The site on this target, a DUF2185 domain-containing protein from Bacteroidota, poses a mixed chemical problem. Aromatic rings and methionines lie among exposed backbone groups, beside a glutamate-rich loop, so a binder must cover nonpolar surface while accommodating hydrogen-bonding partners and negative charge. All structures here are computed, and every effect on binding is judged from those models rather than measured.

Target sequence: MANFKYKVKPEEVKDLIPSGRYCYASDKITVDGELVGYMHRETPEEAEDSGWRFYSGTEDEEYVENPYHFMMFDLNYIANCDPAIIPYLKSKTGLELERVEGTDEFRPVQD

Starting binder, a 65-residue minibinder: NRDGPLDRIVAEVLKPRPPIVRLSFYVALDYHDEGDYENAAFLAAQMLADVRRFFYDVVRAKDAQ

This is the structural model for those sequences.
């Protein structure tokens, strides 16, 4: 208990989306409890990879490059951390989305 | 540091998987080795079912040594 680091406890996790596909997420989200501020969908590395990669938007390059800060999670777990991502999860690969500040809406990152 | 016969089996089994799958496995194993069973179990729960089963096979083998 004292050393458990993840913000959303296993017993709190609901089946918001089907399990069995994973994503990558910053521990700014999973440990610090920040909302997703930026997400993009890469080509899956294998069938079980959703292709989704999630950041809070407060990470600098050094932070993301530390492998202990950017780990794999079941996609449903991240949906429990921030349900605002759910409407966007069927977006095609290559799409980059950023949260509209102060809302639960995401919009394509502009060129 | 991770150089024993069991560690070599783990490396061979994980070799075809993407780097993140391998990394997540080893981080969970580090937690278990340090006695941090709650965080190890949490990360194992994030694994695909076949990888999670292998994780617990490895853990059982290490605990028997």

In the starting model, binder helix 2 lays I20, V21, L23, S24 and V27 across a target surface formed by Y22, Y24, P67, Y68, M71 and M72, while binder Y31 hydrogen-bonds to target K5. Helix 3 brings E38, N39, F42, L43 and Q46 against the target's N-terminal loop and its F73, D74 and Y77. From the binder's loops, R17, P18 and L48 reach the target's acidic loop. Each step mutates the best design so far, initially this one, and is compared with it.

The first step is D50S, and the variant should bind about as well as the starting design. Neither aspartate nor serine at this helix 4 position makes a lasting contact with the target, which may be why removing the charge matters little. The mutation is not kept.

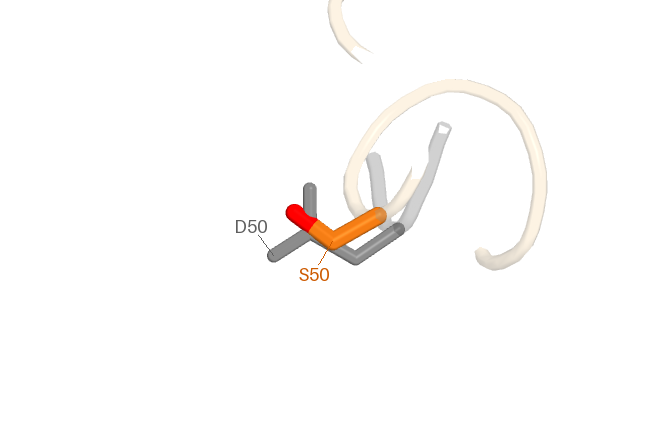
Binder D50S, with the old side chain in gray and the new in orange; target residues, blue in these close-ups, are too distant to appear here. In every panel, a dashed line is a polar contact in that particular model; the description keeps to bonds found in a majority of the models.

Introducing S24D into the binder sharply lowers its predicted affinity. Serine in helix 2 rests on target M72 and hydrogen-bonds to its backbone. Aspartate keeps a bond there and also touches target M71, but the binder shifts: R17 loses its salt bridge to target E46, P18 leaves the acidic loop, and binder L6, I9 and V10 find new contacts elsewhere. A larger, charged group is probably hard to accommodate against the methionines.

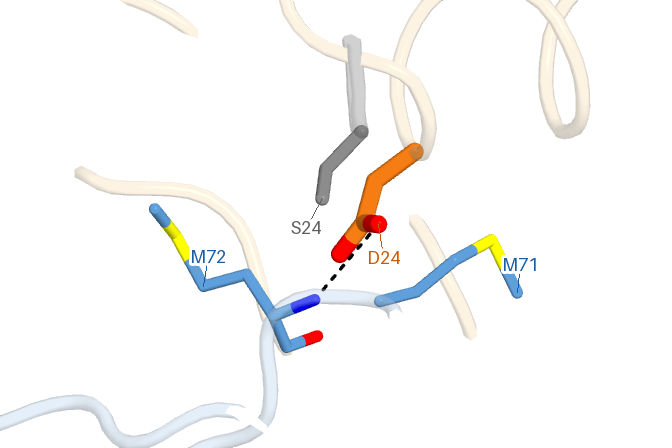
Binder S24D beside target M71 and M72.

Carrying V27A+N39D+F42I, the binder is expected to attach far less firmly, and no reliable bound arrangement emerges. Originally, binder V27 covers target Y68 and M71, N39 hydrogen-bonds to the backbone of target N3 and K5, and F42 sits among target F4, Y6, F73 and Y77. The mutations shrink two nonpolar side chains and remove a hydrogen-bond donor, and their effects cannot be separated.

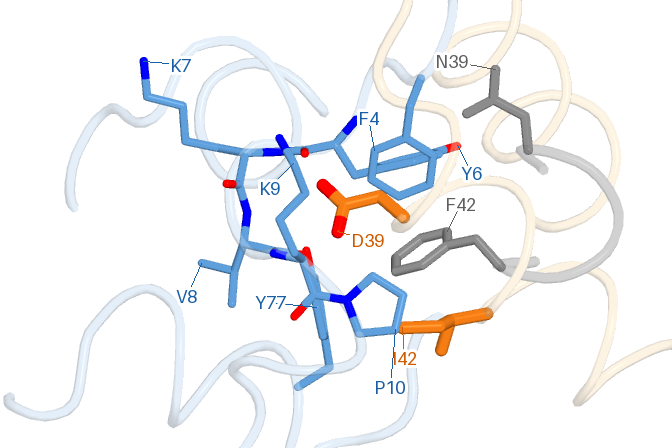
Binder F42I and N39D, laid onto the earlier design's pose, near target F4, Y6 and Y77.

The L23E+Q46I+L48P variant is predicted to bind about equally well. Glutamate still lies against target P67, as leucine does. Isoleucine stays on target F73 but gives up glutamine's contact with Y77 and its hydrogen bond to the D74 backbone. Proline retains leucine's contacts with target Y22 and E48 and adds M72, while binder D50 comes near the like-charged target E48. Gains and losses may cancel, and the starting design is retained.

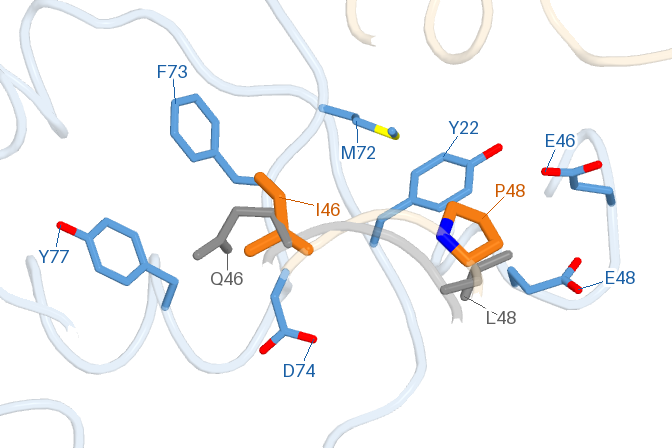
Binder Q46I and L48P with target Y22, E48, M72, F73, D74 and Y77.

The L43D variant should bind much less tightly than the best design so far. Leucine in helix 3 lies against the ring of target Y6, whereas with aspartate the complex cannot be modelled with confidence. The likely cost is that of replacing a hydrophobic contact with a carboxylate that must shed water to fit.

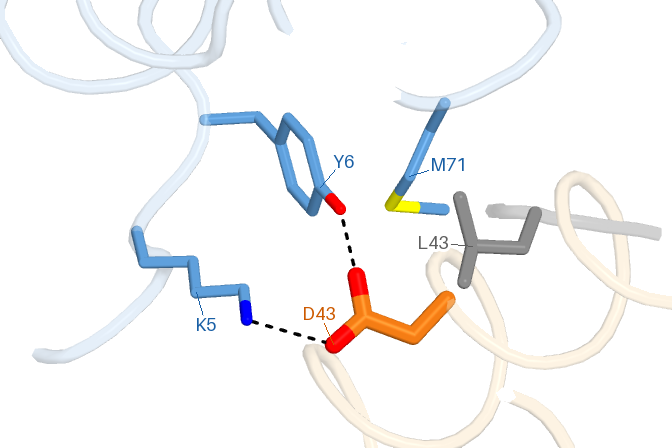
Binder L43D near target K5, Y6 and M71.

Introducing L23E+F42R+Q46L greatly reduces predicted affinity and leaves the binder's placement uncertain. The mutations alter the contact with target P67, put a charge into the target's aromatic cluster and remove the side chain that bonds to target D74. Since an earlier variant tolerates L23E together with a nonpolar residue at 46, F42R is the leading suspect, although it is not isolated.

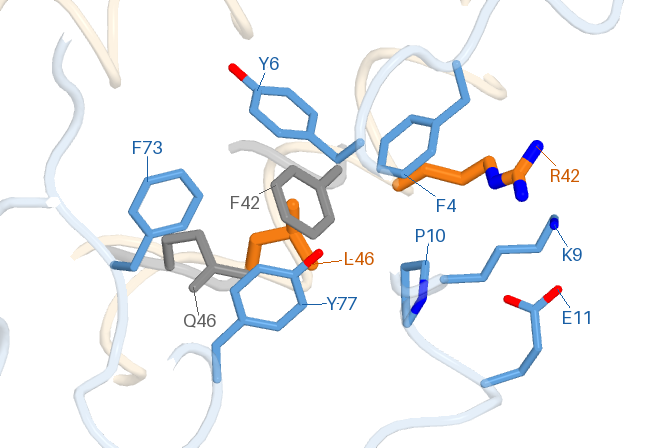
Binder Q46L and F42R near target F4, Y6, F73 and Y77.

With R17Q+L23T+S24A, the binder is expected to attach less firmly. Glutamine cannot maintain arginine's salt bridge to target E46, and neighboring binder P18 loses target E45. Threonine only grazes target P67, and alanine stays on target M72 without serine's hydrogen bond. Any of these losses could contribute.

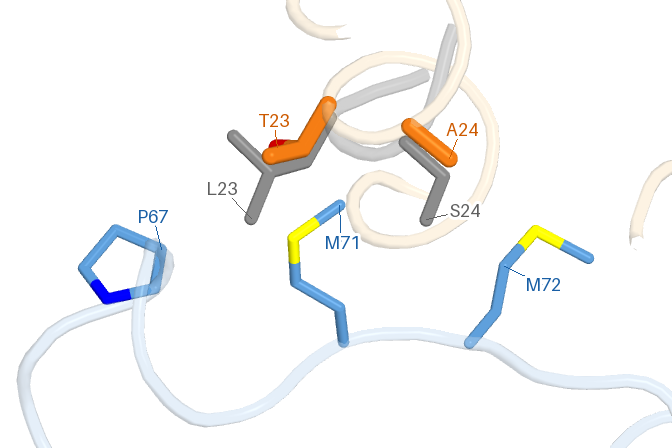
Binder S24A and L23T beside target P67, M71 and M72.

The S24H variant probably binds worse, according to the models. Histidine contacts target M71 as well as M72 but makes no hydrogen bond to the M72 backbone. As with aspartate, touching more of the methionine surface brings no benefit, which suggests that room is limited here.

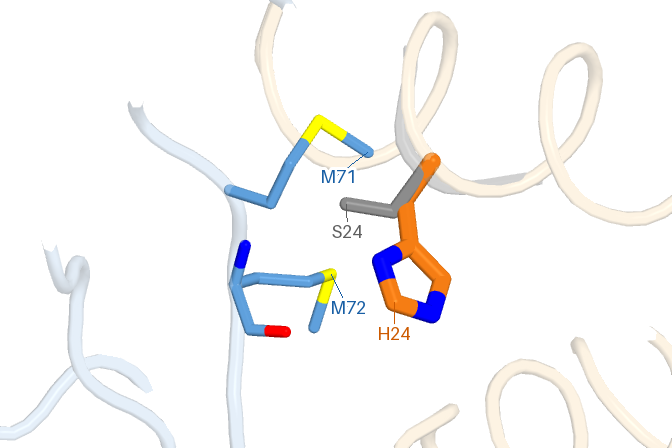
Binder S24H against target M71 and M72.

The F42Y variant should bind far less tightly, and it yields no dependable model of the complex. Phenylalanine nestles among target F4, Y6, F73 and Y77, and tyrosine differs from it only by a hydroxyl. That this alone is so costly suggests a closely fitting pocket with no space or partner for a polar tip.

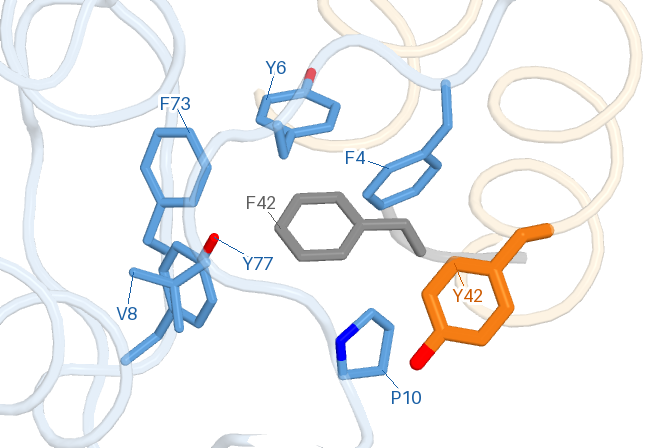
Binder F42Y, superimposed on the earlier design's pose, among target F4, Y6, F73 and Y77.

Introducing L23T+Y31V+F42M causes a large fall in predicted affinity, with no convincing binding mode. The mutations shorten the side chain on target P67, remove the hydroxyl that bonds to target K5 and put a flexible chain in the aromatic cluster. Methionine may be a poor substitute for a flat ring, but the other mutations could share the blame.

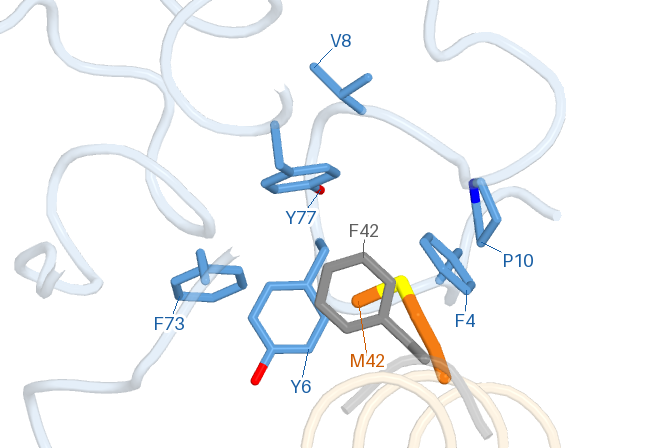
Binder F42M near target F4, Y6, F73 and Y77.

Carrying L23M+E38L+Q46R, the binder is predicted to attach much less firmly. The original residues touch target P67, F4 and the F73 to Y77 region, respectively, and the variant has no trustworthy structure to compare. Arginine may be too bulky beside target F73 despite the nearby acidic D74, or E38 may matter more than its modest contact implies. The cause is unresolved.

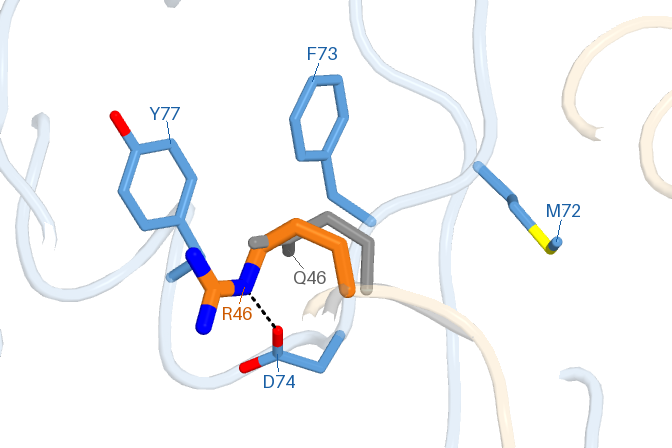
Binder Q46R near target M72, F73, D74 and Y77.

The L23Q+Y31F+L48P variant is predicted to bind far better. Where leucine simply rests on target P67, glutamine hydrogen-bonds to the backbone of P67 and F70 and lies against Y68. Phenylalanine loses tyrosine's bond to target K5 and only brushes K5 and Y6. Proline again adds target M72 to the contacts with Y22 and E48. Binder R17 gains a salt bridge to target E48, although binder D50 also approaches that carboxylate. An amide suits exposed backbone, and proline may stiffen its loop, but no single mutation can be credited. All three are carried forward in the new best design so far.

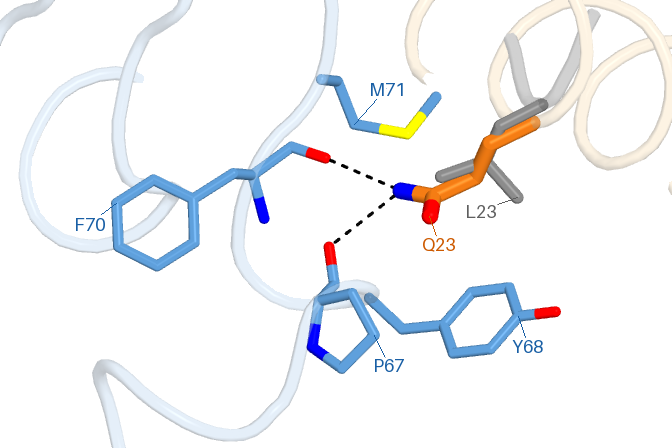
Binder L23Q with target P67, Y68, F70 and M71.

The Q46N variant should bind about as tightly as this new design. The shorter amide keeps the contact with target F73 and the hydrogen bond to the D74 backbone, while losing Y77. That last contact appears dispensable, but with nothing gained, glutamine stays.

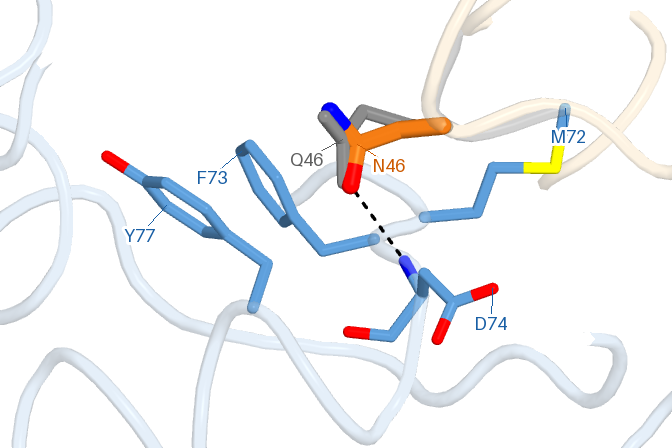
Binder Q46N near target M72, F73, D74 and Y77.

Introducing P18Q leaves predicted affinity about unchanged. Proline rests on target E45 and E46. Glutamine preserves those contacts and hydrogen-bonds to target Y22, Y24 and D49, with a further bond from its backbone to E46. The cost of removing water from these groups, or the loss of proline's rigidity, may offset the new bonds. Proline is retained.

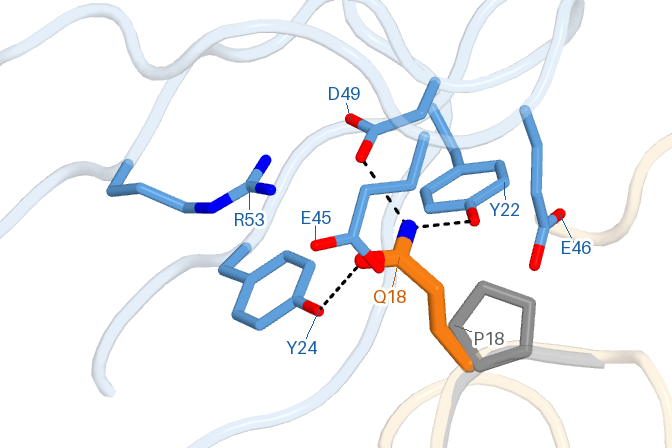
Binder P18Q with target Y22, Y24, E45, E46 and D49.

Carrying V58F, the binder is expected to attach with similar firmness, and the mutation is set aside. Neither side chain at this helix 4 position engages the target. Elsewhere, binder D30 gains a hydrogen bond to target Y68, and Q23 loses its contacts with target P67, Y68 and F70. Why a remote mutation should have these effects is unclear.

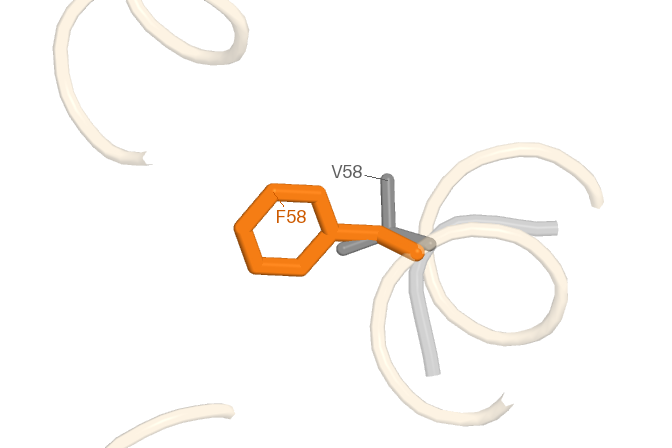
Binder V58F, with no target residue close enough to be drawn.

The V21I variant probably binds about equally in the models, so valine stays. Both helix 2 residues contact target Y22 and M72, and the extra carbon reaches no new partner. Binder I20 gains target Y22, while Q23 again loses its backbone bonds and its contact with target Y68. Those bonds alone may therefore not explain the earlier improvement.

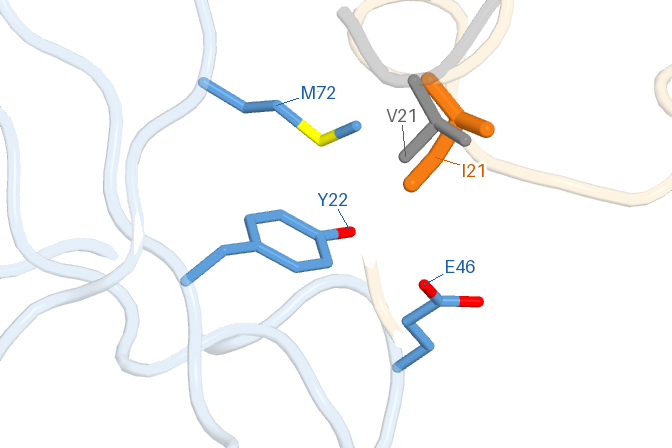
Binder V21I beside target Y22, E46 and M72.

The S24K+F42E+Q46S variant should bind far less tightly, and its position on the target is poorly defined. It places a long cation where serine meets target M72, an anion where phenylalanine fills the aromatic cluster, and a short side chain where glutamine reaches target D74. The first two fit earlier signs that these positions are restrictive, but the individual costs are unknown.

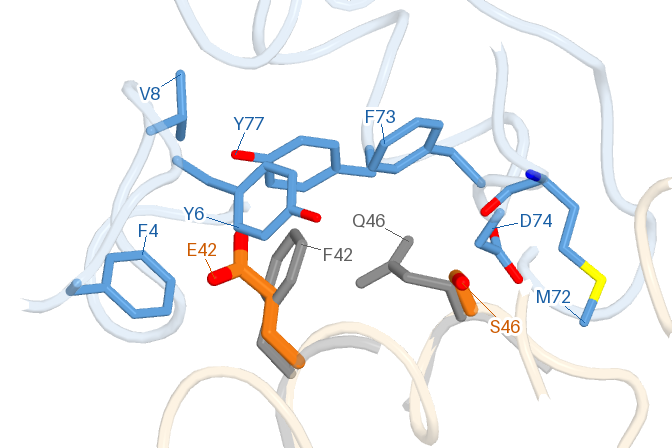
Binder F42E and Q46S, laid onto the earlier design's pose, near target F4, Y6, F73, D74 and Y77.

Introducing S24G raises the binder's predicted affinity, and the mutation is kept. Glycine gives up serine's hydrogen bond to the target M72 backbone and makes only glancing contact with M71 and M72, while binder I20 gains target Y22. Glycine usually destabilizes a helix, but here the absence of a side chain may let helix 2 settle more comfortably on the methionines. This agrees with the results for aspartate and histidine; alanine appears only alongside other mutations, so its own effect is unknown.

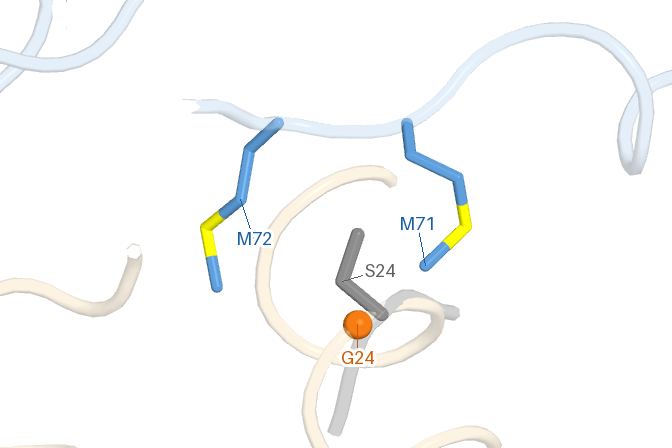
Binder S24G beside target M71 and M72.

The best design overall is the starting binder with L23Q+S24G+Y31F+L48P. It is predicted to bind far better than the start, and its interface is modelled with confidence.

Final sequence: NRDGPLDRIVAEVLKPRPPIVRQGFYVALDFHDEGDYENAAFLAAQMPADVRRFFYDVVRAKDAQ

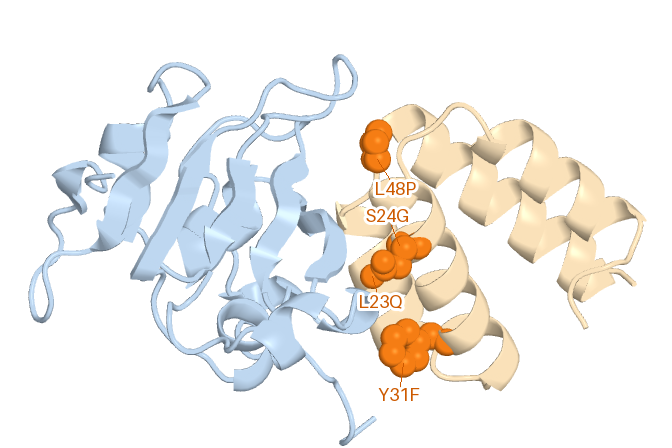
The final complex, with the target in pale blue, the binder in pale orange and the side chains that differ from the start as orange spheres.

The predictions favor a binder whose helix 3 presents phenylalanine at 42 to target F4, Y6, F73 and Y77, and a hydrophobic residue such as leucine at 43 to target Y6 and M71. Binder N39 bonds to the target's N-terminal backbone, and either glutamine or asparagine at 46 serves the backbone of target D74. In helix 2, the favored design uses aliphatic residues at 20, 21 and 27 to cover the target's methionines and nearby tyrosines, with glycine at 24. Glutamine at 23, phenylalanine at 31 and proline at 48 are favored as a set, and binder R17 complements target E46 and E48, though its contribution is not isolated.

The models argue against bulk or charge at binder position 24, a carboxylate at 43, and even an added hydroxyl at 42, where every variant with a replacement fares far worse. The extra hydrogen bonds from position 18 and the mutations tried in helix 4 bring no predicted advantage.